# Tuning an antibody Fv against a Rhodotorula RNase III domain protein

The starting design was an antibody Fv that sat across helices and adjoining loops of an RNase III domain-containing protein from Rhodotorula. Every structure and outcome here reflects a prediction model's view of the interface, not a bench measurement.

Target: MDIEERLKALRNKAPSLHFYSHLAKGLATTALTHSSLSATHNNTELARLGEAVSRAVATKALYLAPGPHTGSEYNSLALAFSTKALSPIARDIELDKVLRVGRGTSHVSDEMVSRALVALLGALELASGPDALLTALKELGILKLPEARDDLSDGVHRFSVDGGEVRVEPL

Starting design: VH: QVQLQQSGTELMRPGASVKISCKAFGYTFTNYAMNWMKQRPGQGLDWIGYIYPLKDIITNNRKFKGKATLTVDRSSSTAYMELSSLTSEDSAVYYCARPRYLSNLFAYWGQGTLVTVSA VL: DIVLTQSPTYLAVSLGQRATISCRASESLSYFEVDLLHWYQQKPGQPPKLLIYRASNLESGIPARFSGSGSRTDFTLTINPVETDDVATYYCQQSLSDLVTFGSGTKLEIK

In silico complex, binder last:
């Protein structure tokens, strides 16, 4: 399965994980490459970036949503990037089926598929910026924000559908 | 602010080579590809290629294979394009351009460098 | 190579009227329901300036009288109303292929 087939399969399940340019597709290839396949050109560093930028984008989005928000809400958001939280999402989009792994790797673990997911998010941020990353985080269900009010003539946004009230500091 | 500052006008003779520069300001030079375009007087744009300084990745339009050589100097945040074996067909304005992120969407352009090749 | 053909080559429009510029691609520019076609304005002696990206998205700082539409192979840049500042040459550009190509250009003039 070549990279275009892998990206096509991935995008059918997760449209926001798109990589248009040759350089973007190169990053996506790295994100899909587990260290068992290549010790030198794999997703490990990209996954570190992807986790960091995803946490930053997600936290900023929560801060700017109609609030205030509780410390518990921020803690829940931080846990959204754990392997336990990410691996079901990654398997639902069939990331385990497009991950490039070394010969002799018969099973794609939760850690492997979660790392690939955050690496793809890092690749997306580099290729298309933080707004594209935000869209992907929402589409994948990693980031769940309170719904905005439909009637903007109200002028008051203290109430949210999901909400408690908390005072929060920007990152 | 992102700014691309190109070297000045070049008056050249056929058969010579010329190296034009594009100095980048206002962003981390190695994070983005630097693209080059050719525009002959009164005509449209030809994409020459790009260089991605972080990975030393170079892609050239086949029309410019052997004509244009793309390099970078990371320490000075400067991209270069060398044109070899100049002919009158190489007389044009040359632009450097940086995409938005790692796309081929050219949001930032240099002011252009006029190269004139005359007998 | 993906060829982008623009029409008309020259367009004269009265101030306050609508200008419509066409770009036709030799193959579909759609990549999973996103059209990788972009529009630029170039005034004499200046580099091109990005106006519209991915067929219909207005670049920040560009007046709302510019809009883009179309899909697949047929795309349109619309300027409504035309103002004197709009006298320029307009180019479409595709980013579907690794080989970037630009349209042939449309020069807009005021009648």
């Amino acid at each position: 399965m070549d990279i275009e087939e892998r990206l096509k399969a991935l995008r059918n399940k997760a449209p926001s994980l798109h990589f248009y340019s040759h350089l973007a597709k190169g990053l996506a290839t790295t994100a899909l490459t587990h260290s068992s396949l290549s010790a030198t050109h794999n997703n490990t560093e990209l996954a570190r970036l992807g986790e960091a930028v995803s946490r930053a984008v997600a936290t900023k989005a929560l801060y700017l949503a109609p609030g205030p928000h509780t410390g518990s809400e921020y803690n829940s958001l931080a846990l959204a990037f754990s392997t336990k939280a990410l691996s079901p999402i990654a398997r639902d989009i069939e990331l385990d089926k497009v991950l490039r792994v070394g010969r002799g790797t018969s099973h794609v673990s939760d850690e492997m598929v979660s790392r690939a997911l955050v690496a793809l998010l890092g690749a997306l941020e580099l290729a298309s910026g933080p707004d594209a990353l935000l869209t992907a985080l929402k589409e994948l269900g990693i980031l769940k924000l309170p719904e905005a009010r439909d009637d903007l003539s109200d002028g008051v946004h203290r109430f949210s559908v999901d909400g408690g009230e908390v005072r929060v500091e920007p990152l | 602010q992102v700014q691309l500052q190109q070297s000045g006008t070049e008056l050249m003779r056929p058969g010579a080579s010329v190296k034009i520069s594009c100095k980048a300001f206002g962003y981390t030079f190695t994070n983005y590809a630097m693209n080059w375009m050719k525009q002959r007087p009164g005509q449209g744009l030809d994409w020459i290629g790009y260089i991605y300084p972080l990975k030393d990745i170079i892609t050239n339009n086949r029309k410019f294979k052997g004509k244009a050589t793309l390099t970078v100097d990371r320490s000075s945040s400067t991209a270069y394009m060398e044109l070899s074996s100049l002919t009158s067909e190489d007389s044009a304005v040359y632009y450097c351009a940086r995409p938005r992120y790692l796309s081929n969407l050219f949001a930032y352009w240099g002011q252009g460098t006029l190269v004139t090749v005359s007998a | 190579d993906i060829v982008l053909t623009q029409s008309p080559t020259y367009l004269a429009v009265s101030l306050g009227q609508r200008a419509t510029i066409s770009c036709r691609a030799s193959e579909s520019l759609s990549y999973f329901e996103v059209d990788l076609l972009h529009w630029y304005q170039q005034k004499p002696g200046q580099p091109p300036k990005l106006l519209i990206y991915r067929a219909s998205n207005l670049e920040s700082g560009i007046p709302a009288r510019f809009s883009g539409s179309g899909s697949r192979t047929d795309f349109t840049l619309t300027i409504n109303p035309v103002e004197t500042d709009d006298v320029a040459t307009y180019y479409c550009q595709q980013s579907l292929s690794d080989l970037v190509t630009f349209g042939s250009g449309t020069k807009l003039e005021i009648k």

Residues are numbered sequentially along each chain, not by an antibody scheme.

Heavy-chain Tyr50, Tyr52 and Ile57 in CDR-H2 gathered around target Leu23. In CDR-H3, Tyr101 lay along target Ala127 to Pro130, while Leu102 touched target Leu23, Leu126 and Ala127 and made backbone hydrogen bonds to Ser21 and Ala127. Light-chain CDR-L1 covered target Lys8, Arg11, Tyr20 and Lys25, and CDR-L3 reached target His22.

## The light chain around target Tyr20

Round 1 combined light-chain Y31F and D98E, and the modelled interaction got much weaker. Tyr31 had rested against target Tyr20 and Lys25, and Asp98 against target His22. The mutations removed a hydroxyl and lengthened an acid, but the variant had no reliable pose to show which mattered.

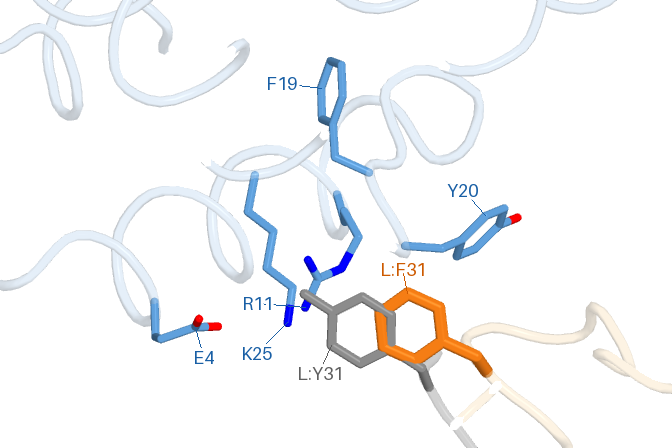
Light-chain Y31F, with the old side chain in gray, the new one in orange, and target residues including Glu4, Tyr20 and Lys25 in blue. Only one of the repeated predictions is pictured each time, with dashes for its possible hydrogen bonds; some don't hold up in repeat predictions, and the text doesn't count them.

Round 2 tried light-chain V34Q and L36A, for a large predicted loss. Both original side chains had touched target Tyr20, and the variant could not be placed with confidence. Making one polar and shortening the other may have stripped away the nonpolar support for that ring.

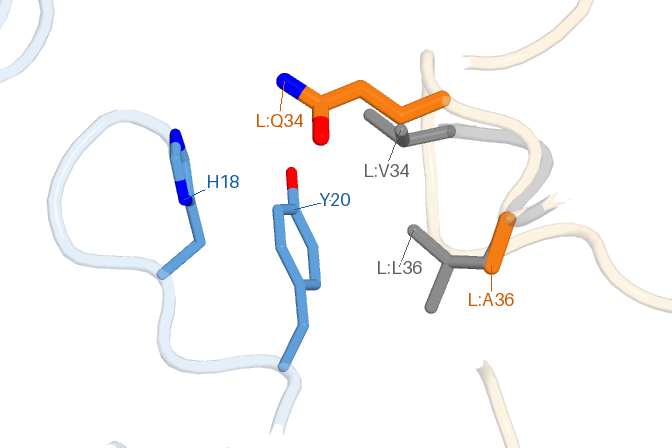
Light-chain V34Q and L36A, overlaid on the earlier pose beside target His18 and Tyr20.

## CDR-H2 and the surrounding aromatic contacts

In round 3, heavy-chain Y50F and Y52N with light-chain L36V were far inferior by the score. The tyrosines had contacted target Leu23, and the leucine target Tyr20. All three replacements were smaller, so lost packing is plausible, though no dependable pose emerged to confirm it.

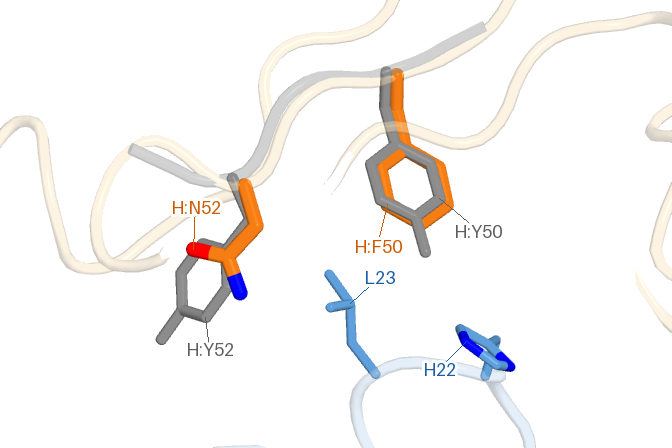
Heavy-chain Y50F and Y52N, overlaid on the earlier pose near target His22 and Leu23.

Round 4 paired heavy-chain I57P with light-chain Y31W and was predicted to diminish binding sharply. Ile57 had touched target Leu23, and Tyr31 target Tyr20 and Lys25; the new contacts were uncertain. Proline could have strained CDR-H2, or tryptophan could have been too bulky for the tyrosine's place.

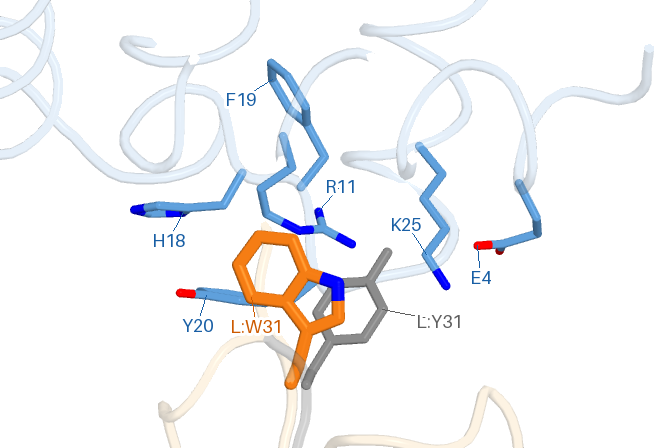
Light-chain Y31W on the earlier pose, with target Glu4, Tyr20 and Lys25.

Heavy-chain Y52D and Y101W came in round 5, and the modelled interaction became far weaker. One put a charge where a ring had met target Leu23, and the other enlarged the ring along target Ala127 to Pro130. Either might have been costly, but the model settled on no clear arrangement.

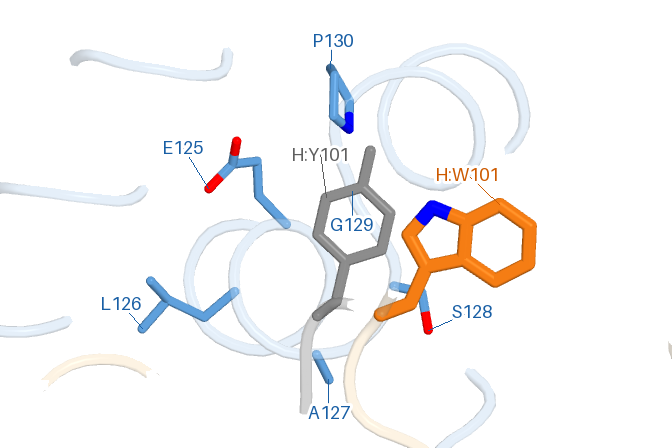
Heavy-chain Y101W on the earlier pose, along target Glu125 to Pro130.

Round 6 brought heavy-chain Y50R with light-chain F32D and D98L, a large predicted loss that left the starting design as the running best. The old residues had contacted target Leu23, the Lys8 and Arg11 pair, and His22, respectively. Aspartate near two basic residues sounds attractive, but lysine and arginine also have long nonpolar stems that the phenylalanine may have used. With three mutations and no trustworthy pose, that remained a guess.

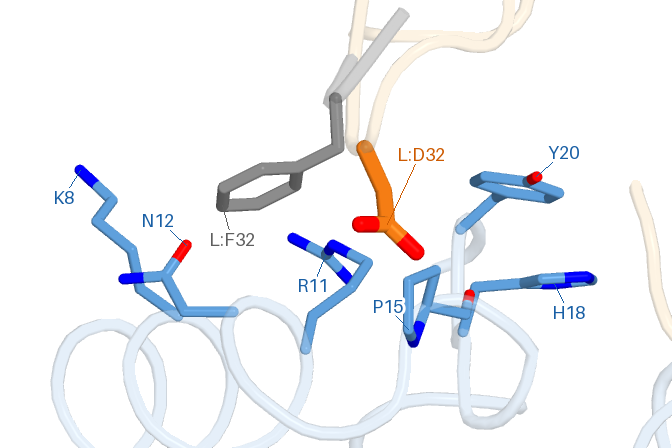
Light-chain F32D on the earlier pose, near target Lys8 and Arg11.

## The heavy-chain rim at target Leu23

Round 7 introduced heavy-chain A33P, D56G and I57L, and the modelled interaction got stronger. Ala33 in CDR-H1 had only grazed target Leu23, whereas Pro33 sat against it. Position 57 went the other way, with leucine making only a glancing contact there, and position 56 had no consistent target contact before or after.

Proline's ring may have offered Leu23 a better nonpolar surface, and glycine may have relaxed CDR-H2, but no mutation was tested alone. All three were carried forward into the running best.

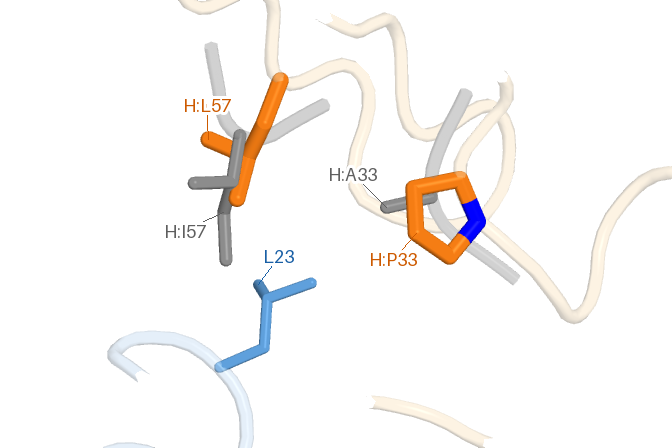
Heavy-chain A33P and I57L around target Leu23.

## The light chain at target Lys8 and Arg11

Round 8 added light-chain F32L and D98E, which were predicted to boost binding. Leu32 kept the contacts with target Lys8 and Arg11 and gained a backbone hydrogen bond to Arg11, perhaps because a smaller hydrophobic group let the loop settle closer. Glu98 touched target His22, as aspartate had.

Both mutations joined the running best. D98E had also been part of round 1's predicted loss, which cast suspicion on Y31F there, although the backgrounds differed.

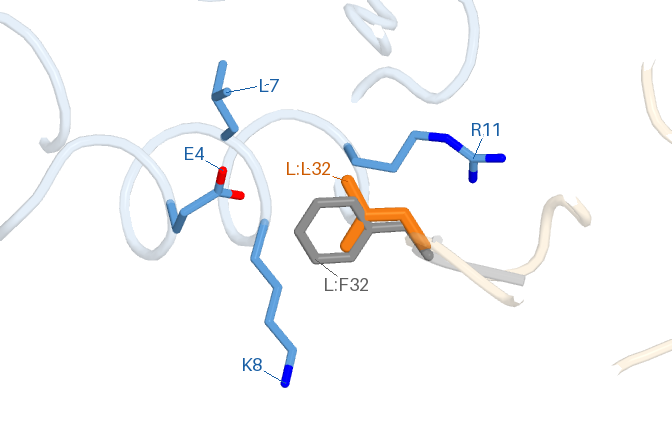
Light-chain F32L beside target Glu4, Leu7, Lys8 and Arg11.

In round 9, heavy-chain Y101H with light-chain L32I proved far inferior to the new running best by the score. His101 still met target Ala127 through Gly129 but no longer reached Pro130. Ile32 kept its contact and hydrogen bond with target Arg11 but lost Lys8, and light-chain Tyr31 lost a contact it had with target Glu4. The smaller ring and the earlier-branching side chain seemed to trim the interface on both chains.

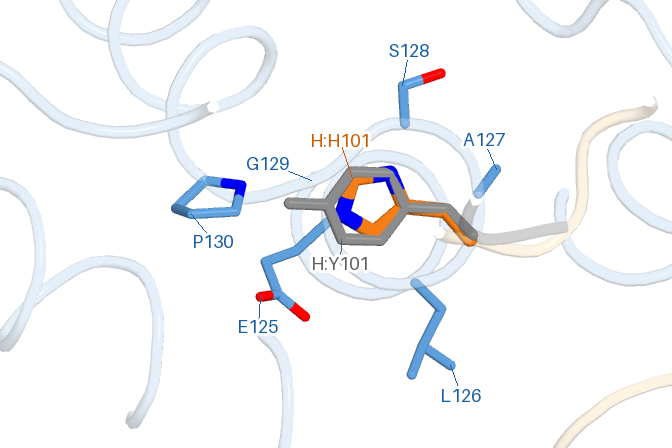
Heavy-chain Y101H along target Glu125 to Pro130.

## CDR-H3 along target Leu126 to Pro130

Round 10 combined heavy-chain Y52W and Y101L with light-chain L36Y, and predicted binding fell steeply. The mutations added bulk at positions facing target Leu23 and Tyr20 and removed the flat ring beside target Ala127 to Pro130. Crowding and lost surface were both possible, but the pose was too uncertain to tell.

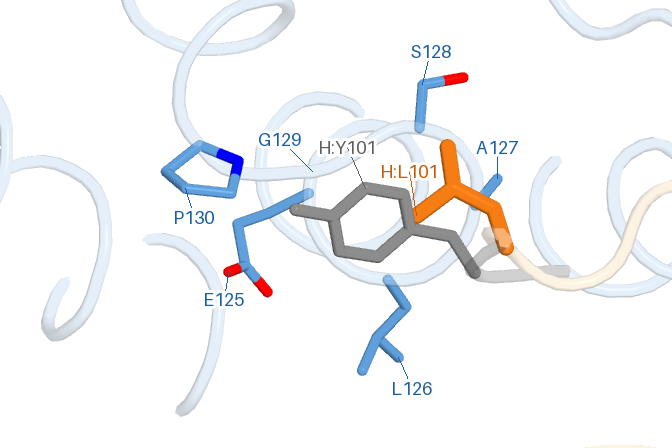
Heavy-chain Y101L on the earlier pose, beside target Glu125 to Pro130.

Heavy-chain Y101W and S103T plus light-chain R54I made up round 11, a large predicted loss with no credible pose. Ser103 had only brushed target Ser21 and Ala127, while Arg54 in CDR-L2 had lain against target Tyr20, which the shorter isoleucine might not reach. Tryptophan at 101 had now appeared in two inferior variants, suggesting a poor fit along target Ala127 to Pro130 without proving it.

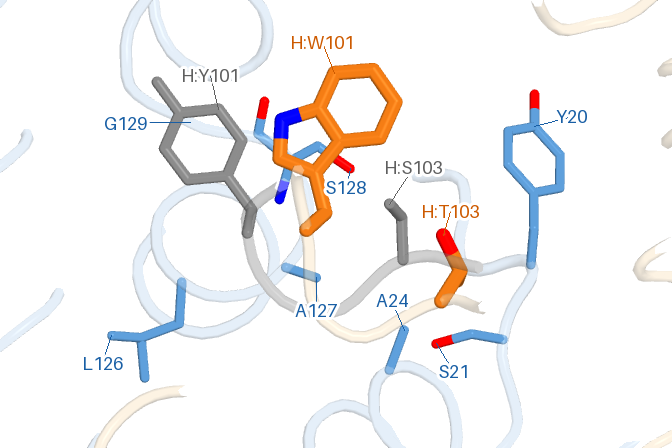
Heavy-chain Y101W and S103T on the earlier pose, near target Ser21 and Leu126 to Gly129.

With heavy-chain L102I and S103G in round 12, the modelled interaction got much weaker. Leu102 had bridged two target segments, Ser21 and Leu23 in one and Leu126 and Ala127 in the other. Branching next to the backbone could have disturbed its hydrogen bonds, and glycine could have loosened the loop, but the new contacts could not be resolved.

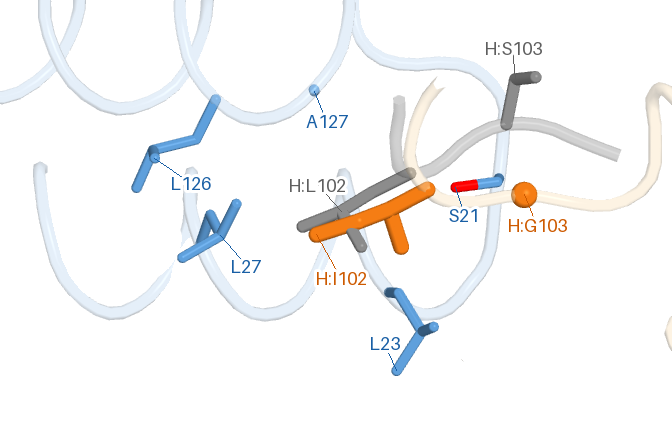
Heavy-chain L102I and S103G on the earlier pose, with target Ser21, Leu23, Leu126 and Ala127.

Round 13 tested heavy-chain P33A and Y101F, which were predicted to diminish binding greatly. This removed the proline against target Leu23 and the hydroxyl of the ring along target Ala127 to Pro130, and no convincing pose remained. The starting design had held a pose with Ala33, so the hydroxyl may have mattered. However, that design also had heavy-chain Ile57 supporting Leu23, and this variant lacked both supports.

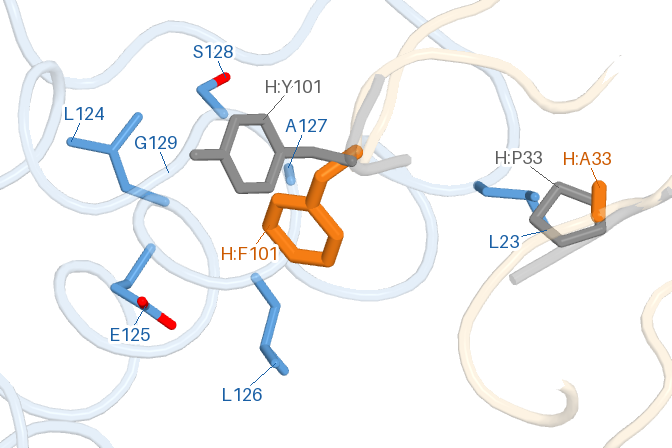
Heavy-chain Y101F and P33A on the earlier pose, with target Leu23 and Leu124 to Gly129.

## Contacts at target His22 and Leu23

Round 14 made heavy-chain L105E with light-chain S30I and E98D, a predicted loss, though milder than the earlier ones. Positions 105 and 30 had no persistent target contact in either form. Asp98 only skimmed target His22, where glutamate had made full contact. That suggested the longer acid suited this background, although indirect effects from the other mutations could not be excluded.

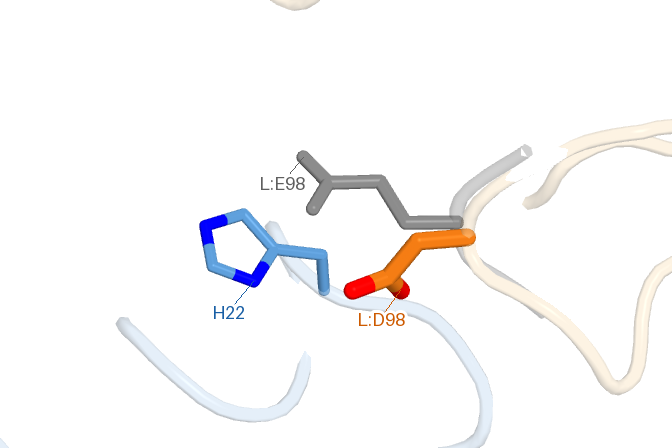
Light-chain E98D next to target His22.

In round 15, heavy-chain L102F with light-chain R54E was far inferior by the score. Phenylalanine may have overfilled leucine's space among target Leu23, Leu126 and Ala127. Glutamate also reversed the charge beside target Tyr20, and aromatic rings generally pair better with arginine. The variant had no reliable placement to separate these explanations.

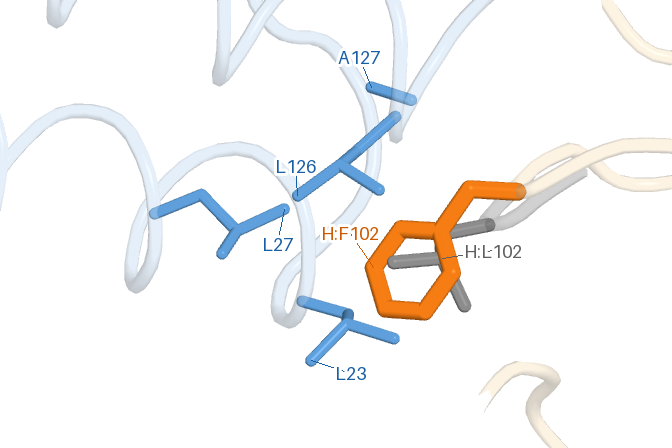
Heavy-chain L102F among target Leu23, Leu27, Leu126 and Ala127.

## The whole interface

The overall best was the round 8 design, far superior to the start by the score and with a confidently predicted interface. It carried heavy-chain A33P, D56G and I57L and light-chain F32L and D98E.

Final design: VH: QVQLQQSGTELMRPGASVKISCKAFGYTFTNYPMNWMKQRPGQGLDWIGYIYPLKGLITNNRKFKGKATLTVDRSSSTAYMELSSLTSEDSAVYYCARPRYLSNLFAYWGQGTLVTVSA VL: DIVLTQSPTYLAVSLGQRATISCRASESLSYLEVDLLHWYQQKPGQPPKLLIYRASNLESGIPARFSGSGSRTDFTLTINPVETDDVATYYCQQSLSELVTFGSGTKLEIK

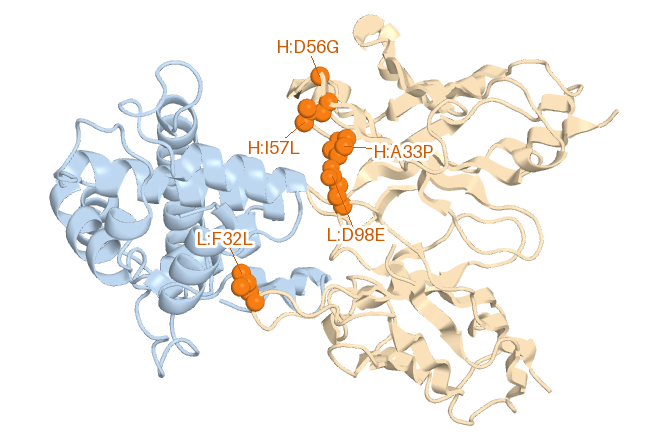
The final complex, with the target in pale blue, the binder in pale orange, and side chains that differ from the start as orange spheres.

On the heavy chain, the predictions favored Pro33, Tyr50 and Tyr52 as a largely nonpolar surround for target Leu23. They also favored Leu102 bridging Leu23, Leu126 and Ala127 with its backbone hydrogen bonds intact, and a tyrosine at 101 spanning target Ala127 to Pro130.

On the light chain, they favored Tyr31, Val34, Leu36 and Arg54 around target Tyr20, with Tyr31 also hydrogen bonding to target Glu4. Leucine suited position 32 against target Lys8 and Arg11, and glutamate suited position 98 against target His22.

The predictions argued against replacing heavy-chain Tyr101, heavy-chain Leu102 or light-chain Tyr31, even with close relatives, and against adding charge or much bulk at the nonpolar contacts. Because every round changed several residues, these preferences are better supported as a set than one by one.